# An antibody Fv against a DUF6894 domain protein

The starting design is an antibody Fv modelled against a DUF6894 domain-containing protein from Hyphomicrobiales. All structures here are computed, and every statement about binding rests on a prediction for the interface rather than on a measurement.

Target: MPRFHFNVHDGYSKSDHEGTELPDWKAARTEAIRLAGMLILDEAERIAREPDWHMDVADERGLILFRLDLTIVEAPVTQGWR

Starting design: VH: EVQLVQSGAEVKKPGSSVKVSCKASGGTSIYALYSWVRQAPGQGLEWMGGILVFTGTTNYAQKFQGRVTITADESTSTAYMELSSLRSEDTAVYYCARLRLPNLGETIWGQGTLVTVSS VL: NFMLTQPHSVSESPGKTVTISCTRSSGSSEGDLVYWYQQRPGSAPTTVIYRDDQRASGVPDRFSGSIDSSSNSASLTISGLKTEDEADYYCQSLHFITLIWVFGGGTKLTVL

Binder residues are marked HC (heavy chain) or LC (light chain) and are numbered sequentially along each chain.

The heavy chain supplies most of the starting interface. In CDR-H1, HC I30 lies against target K14 and D16, and HC Y31 hydrogen-bonds to the backbone of target F6. In CDR-H2, HC F54 meets target V8 and L39, while HC T55 and T57 hydrogen-bond to target D42. CDR-H3 directs HC R98 and R100 toward the acidic loop bearing target D16 and E18, and sets HC L101 and P102 against the helical surface around target L35. LC F96 rests on target R34 and M38.

## Round 1: HC P102V

For the binder carrying HC P102V, predicted association with the target is favored over the starting design. Valine occupies the same site as proline, among target F6, T20, E31 and L35, but its neighbors engage differently. The backbones of HC L101 and N103 gain hydrogen bonds to target R34 and E31 respectively, and HC L104 settles against target R34. Losses elsewhere include the hydrogen bond from HC S29 to target E18.

Removing the proline ring may free CDR-H3 to fit the helix while keeping a compact nonpolar group in place. This variant becomes the parent sequence, the design on which further edits are made.

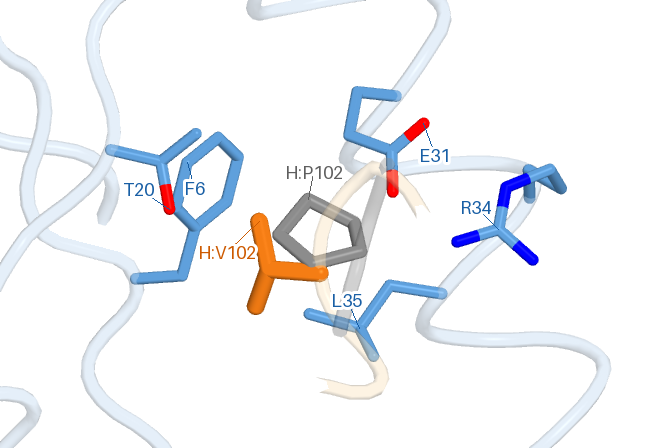
HC P102V beside target F6, T20, E31, R34 and L35, with the old side chain in gray, the new one in orange and target residues in blue. These views use one predicted model apiece and draw its polar contacts as dashes; the text follows the consensus of the predictions, so the two can differ.

## Round 2: HC F54W/V102N

When HC F54W/V102N is introduced into the parent sequence, predicted binding is greatly weakened. In the parent, HC F54 touches target V8, K14, L39 and E43, and HC V102 sits against the nonpolar target residues F6 and L35. The variant cannot be placed reliably on the target, so its contacts are unknown. Tryptophan may be too bulky or asparagine too polar, but their effects cannot be separated. Neither edit is kept.

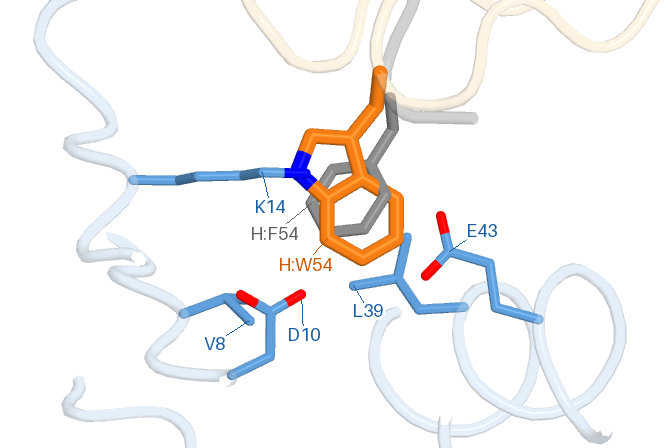
HC F54W with target V8, D10, K14, L39 and E43.

## Round 3: HC R100I

As a result of HC R100I, predicted affinity falls. The arginine forms salt bridges with target D16 and E18 and a hydrogen bond with target T20, whereas isoleucine only grazes that threonine. Nearby, HC V102 loses contact with target E31 and L35. A short hydrocarbon cannot pair with carboxylates, and losing this anchor probably loosens the rest of CDR-H3. The parent sequence stands.

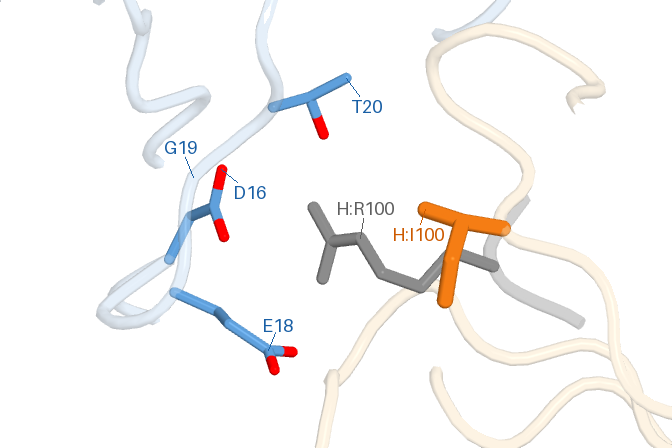
HC R100I with target D16, E18, G19 and T20.

## Round 4: HC V102H

Versus the parent sequence, HC V102H is predicted to bind far worse. Histidine touches the same target residues as valine and even adds a hydrogen bond to target T20, so its own contacts do not explain the drop. Around it, however, HC R100 loses its salt bridge to target D16, HC L101 its backbone hydrogen bond to target R34, and HC N103 its contact with target L22. The larger, polar ring seems to fit only at its neighbors' expense. Valine stays.

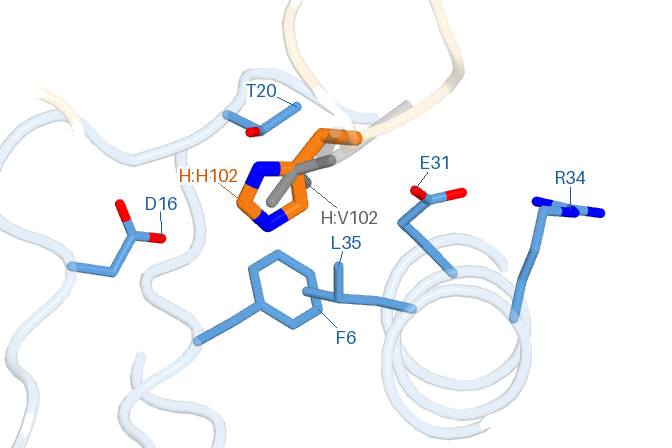
HC V102H with target F6, D16, T20, E31, R34 and L35.

## Round 5: HC V102W/LC F96Y

The mutant HC V102W/LC F96Y is classed by prediction as strongly affinity-reducing. No dependable model of its complex emerges. In the parent, HC V102 is flanked by target F6, T20, E31 and L35, while LC F96 merely brushes target M38. Crowding by tryptophan is therefore plausible, although a cost from the tyrosine cannot be excluded. Both edits are dropped.

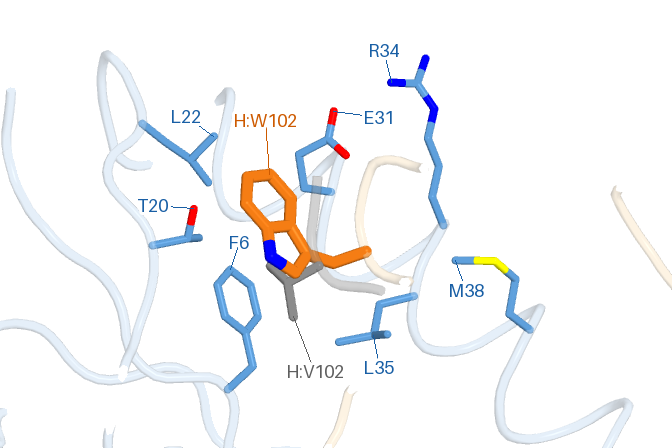
HC V102W with target F6, T20, L22, E31, R34, L35 and M38.

## Round 6: HC L101T/N103L

For the binder carrying HC L101T/N103L, predicted association is heavily disfavored relative to the parent sequence. Before the edits, HC L101 covers target L35 and M38, HC N103 lies against target L22, and both make backbone hydrogen bonds to the helix. The variant's binding geometry is uncertain. A polar threonine facing a hydrophobic patch could be costly, as could a change in loop shape without the asparagine. The parent sequence is retained.

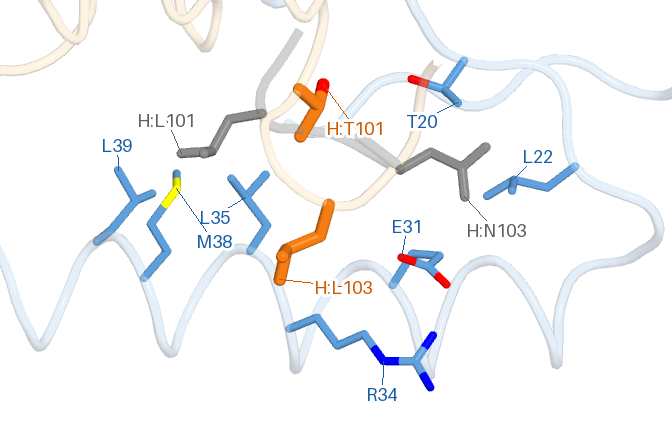
HC L101T/N103L with target L22, E31, R34, L35 and M38.

## Round 7: HC R100S

When HC R100S is introduced into the parent sequence, modelled binding is weakened. Serine makes no lasting contact, so the arginine's links to target D16, E18 and T20 disappear. A new salt bridge from LC R51 to target E31 does not make up the difference. Since serine and isoleucine both fall short, the likely requirement is arginine's reach and charge, which polarity alone cannot supply. Arginine stays.

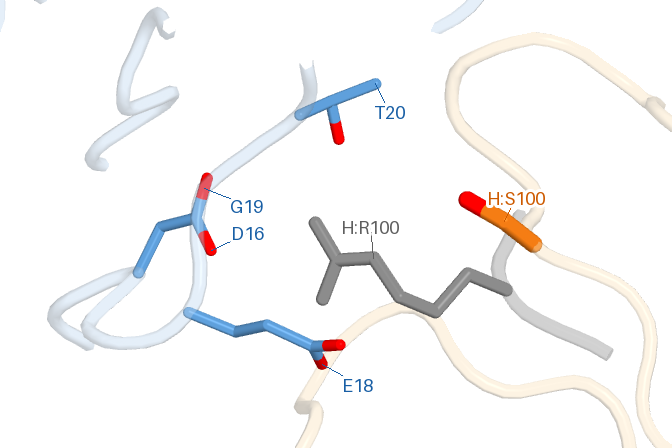
HC R100S with target D16, E18, G19 and T20.

## Round 8: HC F54I/L104F

As a result of HC F54I/L104F, predicted affinity is gained. HC I54 keeps the contacts with target V8, K14 and L39 but no longer reaches target E43. HC F104 retains the contact with target R34 and extends to target M38. Elsewhere, HC I30 spreads onto target S15 and D16, and HC R100 trades its salt bridge with target E18 for a hydrogen bond to the backbone of target G19.

An aromatic face is a good partner for arginine and methionine, and isoleucine may fit its site more neatly, but neither edit can be credited alone. Both enter the parent sequence.

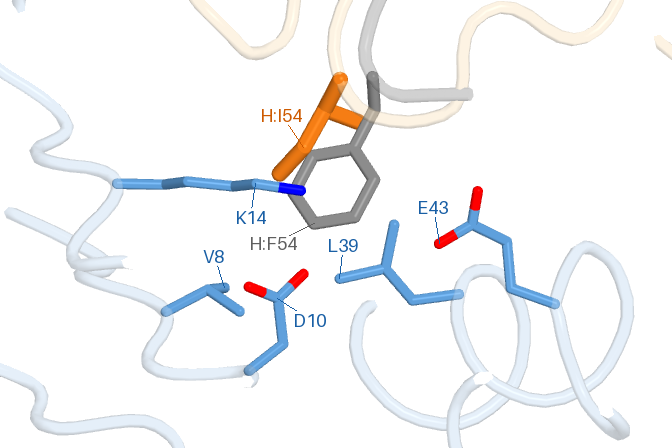
HC F54I with target V8, D10, K14, L39 and E43.

## Round 9: HC T57R

Versus the parent sequence, HC T57R is predicted to bind better. In this parent the threonine makes only glancing contact with target D42. Arginine lies against that aspartate and forms a salt bridge with it, and HC T55 gains a hydrogen bond to the same residue. A long cationic side chain appears to span a gap that threonine hardly crosses. The edit is carried forward.

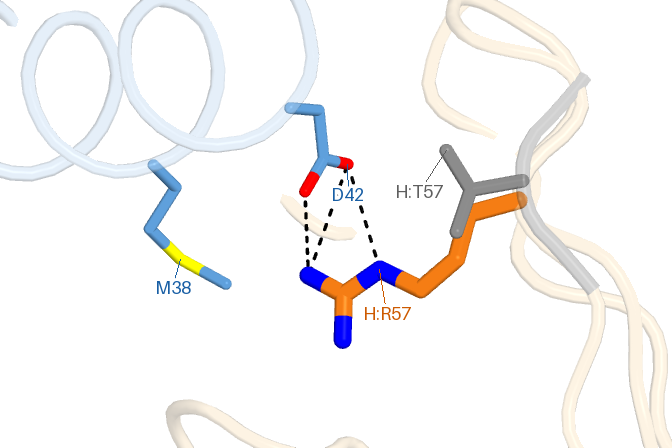
HC T57R with target M38 and D42.

## Round 10: HC S29Y/V102L

The mutant HC S29Y/V102L is computed to be strongly affinity-reducing. HC Y29 makes fuller contact with target E18 than serine does. HC L102, however, keeps only target L35, giving up target F6 and T20, and HC N103 loses its hold on target L22 and E31. This suggests that shape matters at HC 102 as well as hydrophobicity, though the tyrosine may share responsibility. Neither edit is kept.

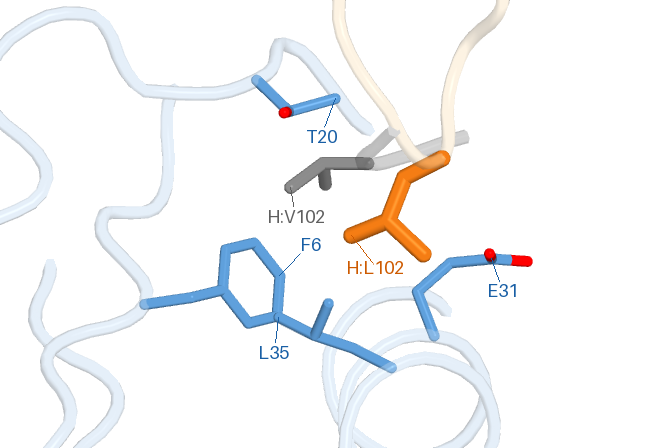
HC V102L with target F6, T20, E31 and L35.

## Round 11: HC I30Y/T55F

For the binder carrying HC I30Y/T55F, modelled association is strongly disfavored relative to the parent sequence. HC I30 spans target K14, S15 and D16, whereas tyrosine meets only the lysine. HC F55 adds contact with target L39 but lacks the hydroxyl that bonds to target D42, and HC I54 loses target K14 and L39. Either ring, or both, may disturb a fit suited to smaller residues. The parent sequence stands.

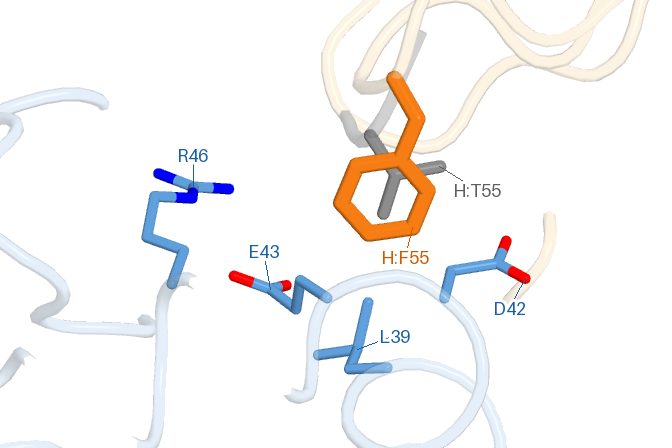
HC T55F with target L39, D42, E43 and R46.

## Round 12: HC L101V

When HC L101V is introduced into the parent sequence, predicted binding is improved. Valine gives up leucine's contact with target L35, keeps target M38, and makes the backbone hydrogen bond to target R34 that this parent lacks. LC L99 also loses contact with target M38. The shorter side chain may let the backbone approach the helix at a better angle, outweighing the lost packing. The edit joins the parent sequence.

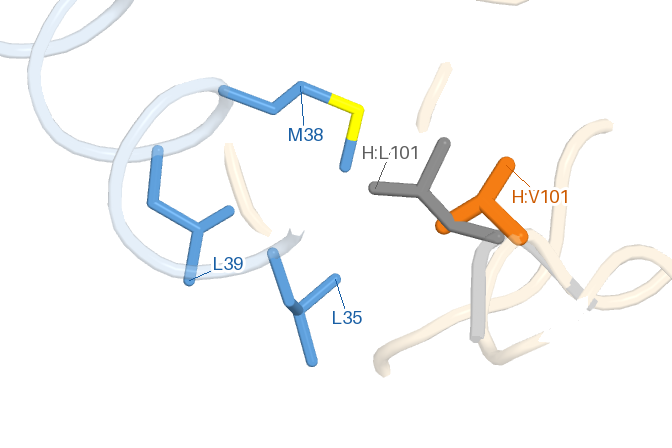
HC L101V with target L35, M38 and L39.

## Round 13: HC I30S

As a result of HC I30S, computed affinity declines. Isoleucine lies along target K14, S15 and D16, while serine scarcely reaches the lysine. Even a polar loop offers backbone and methylene surface for packing, and serine is probably too small to cover it. Added contact between HC N103 and target E31 does not compensate, and isoleucine stays.

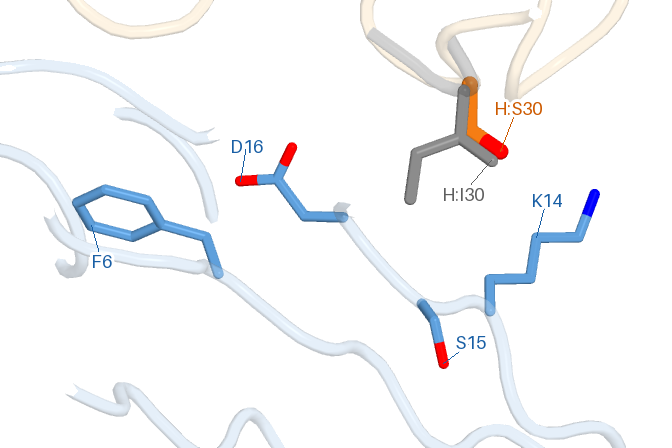
HC I30S with target F6, K14, S15 and D16.

## Round 14: HC S29G/F104H

Versus the parent sequence, HC S29G/F104H is expected to bind worse. Glycine removes a marginal contact with target E18, and histidine fails to maintain phenylalanine's packing against target R34. The second loss looks more substantial, but glycine could also make CDR-H1 more flexible, and neither edit is tested alone. Both are set aside.

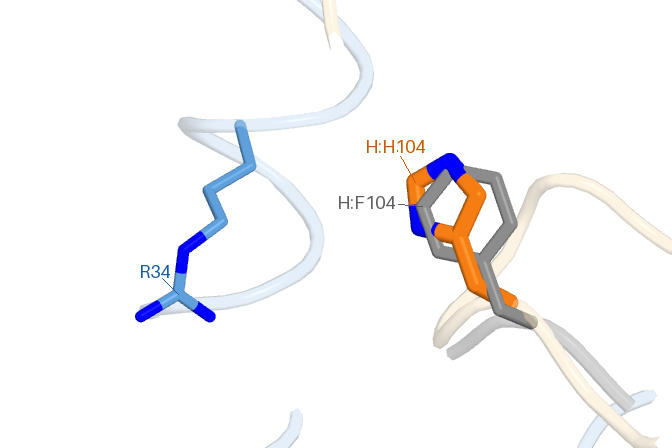
HC F104H with target R34.

## Round 15: HC V101N

The mutant HC V101N is predicted to be affinity-reducing. Asparagine preserves the backbone hydrogen bond to target R34 but loses valine's contact with target M38, and HC R57 sits less closely against target D42. The position seems to need a nonpolar side chain against the methionine in addition to the backbone bond. Valine is retained.

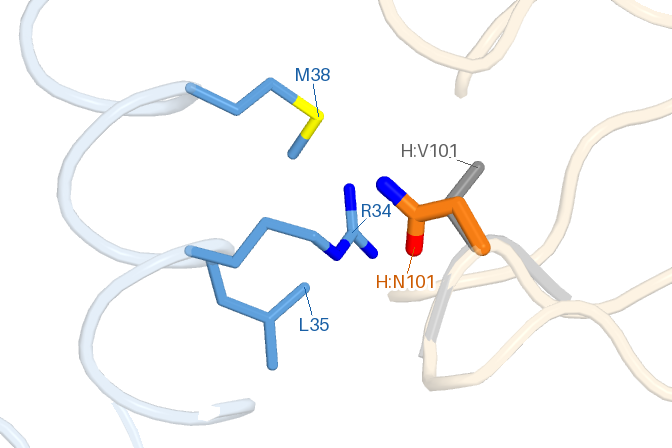
HC V101N with target R34, L35 and M38.

## Round 16: HC I30Q/V102Y

For the binder carrying HC I30Q/V102Y, predicted association is sharply disfavored relative to the parent sequence. The edits replace the isoleucine lying along target K14 to D16 and the valine nestled among target F6, T20 and L35. The resulting complex is too uncertain for contacts to be assigned. Crowding by tyrosine would agree with the other large residues tried at HC 102, but glutamine may also contribute. The parent sequence is unchanged.

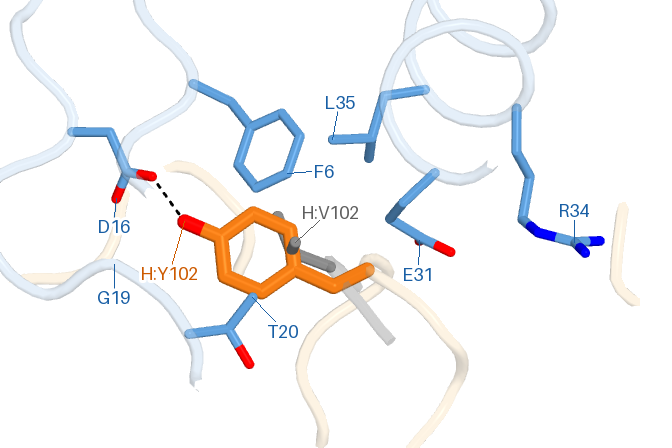
HC V102Y with target F6, T20, E31, R34 and L35.

## The highest-ranked design

The best design of the series is the round 12 variant, which carries HC F54I/T57R/L101V/P102V/L104F and an unchanged light chain. It is predicted to bind far better than the starting design, and its interface is modelled with confidence.

Final design: VH: EVQLVQSGAEVKKPGSSVKVSCKASGGTSIYALYSWVRQAPGQGLEWMGGILVITGRTNYAQKFQGRVTITADESTSTAYMELSSLRSEDTAVYYCARLRVVNFGETIWGQGTLVTVSS VL: NFMLTQPHSVSESPGKTVTISCTRSSGSSEGDLVYWYQQRPGSAPTTVIYRDDQRASGVPDRFSGSIDSSSNSASLTISGLKTEDEADYYCQSLHFITLIWVFGGGTKLTVL

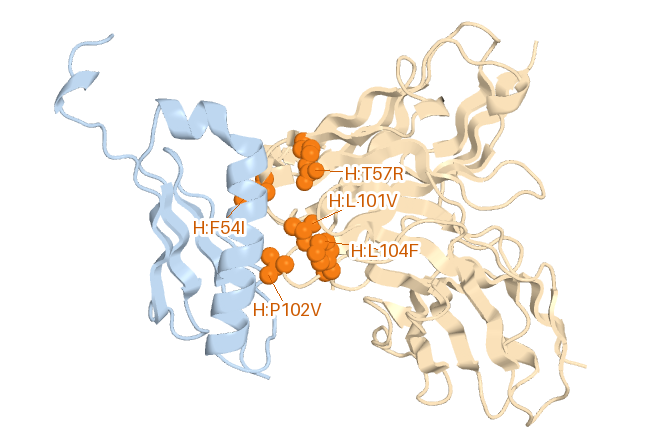
The whole final complex, with the target in pale blue, the binder in pale orange and the side chains that differ from the start as orange spheres.

## What this target wants from a binder

The predictions favor compact, beta-branched nonpolar residues in the middle of CDR-H3. Valine suits HC 102, against target F6, T20 and L35. It also suits HC 101, where it touches target M38 while the backbone bonds to target R34. Isoleucine is favored at HC 30, along target K14 to D16. HC I54, beside target K14 and L39, and HC F104, against target R34, are supported as a pair.

Around these contacts, the predictions favor long cationic side chains facing the target's acids: arginine at HC 100 for the loop bearing target D16, and at HC 57 for target D42. The final model also includes a salt bridge from HC R98 to target E18 and hydrogen bonds from HC Y31, T55 and N103, although none of these positions is varied alone.

The predictions argue against removing HC R100, placing small polar residues at HC 30 or 101, and above all enlarging HC 102, where histidine alone and every paired edit tried give large losses. An added contact is worth judging by what happens around it, since on this surface a side chain can gain a hydrogen bond while its neighbors lose their hold.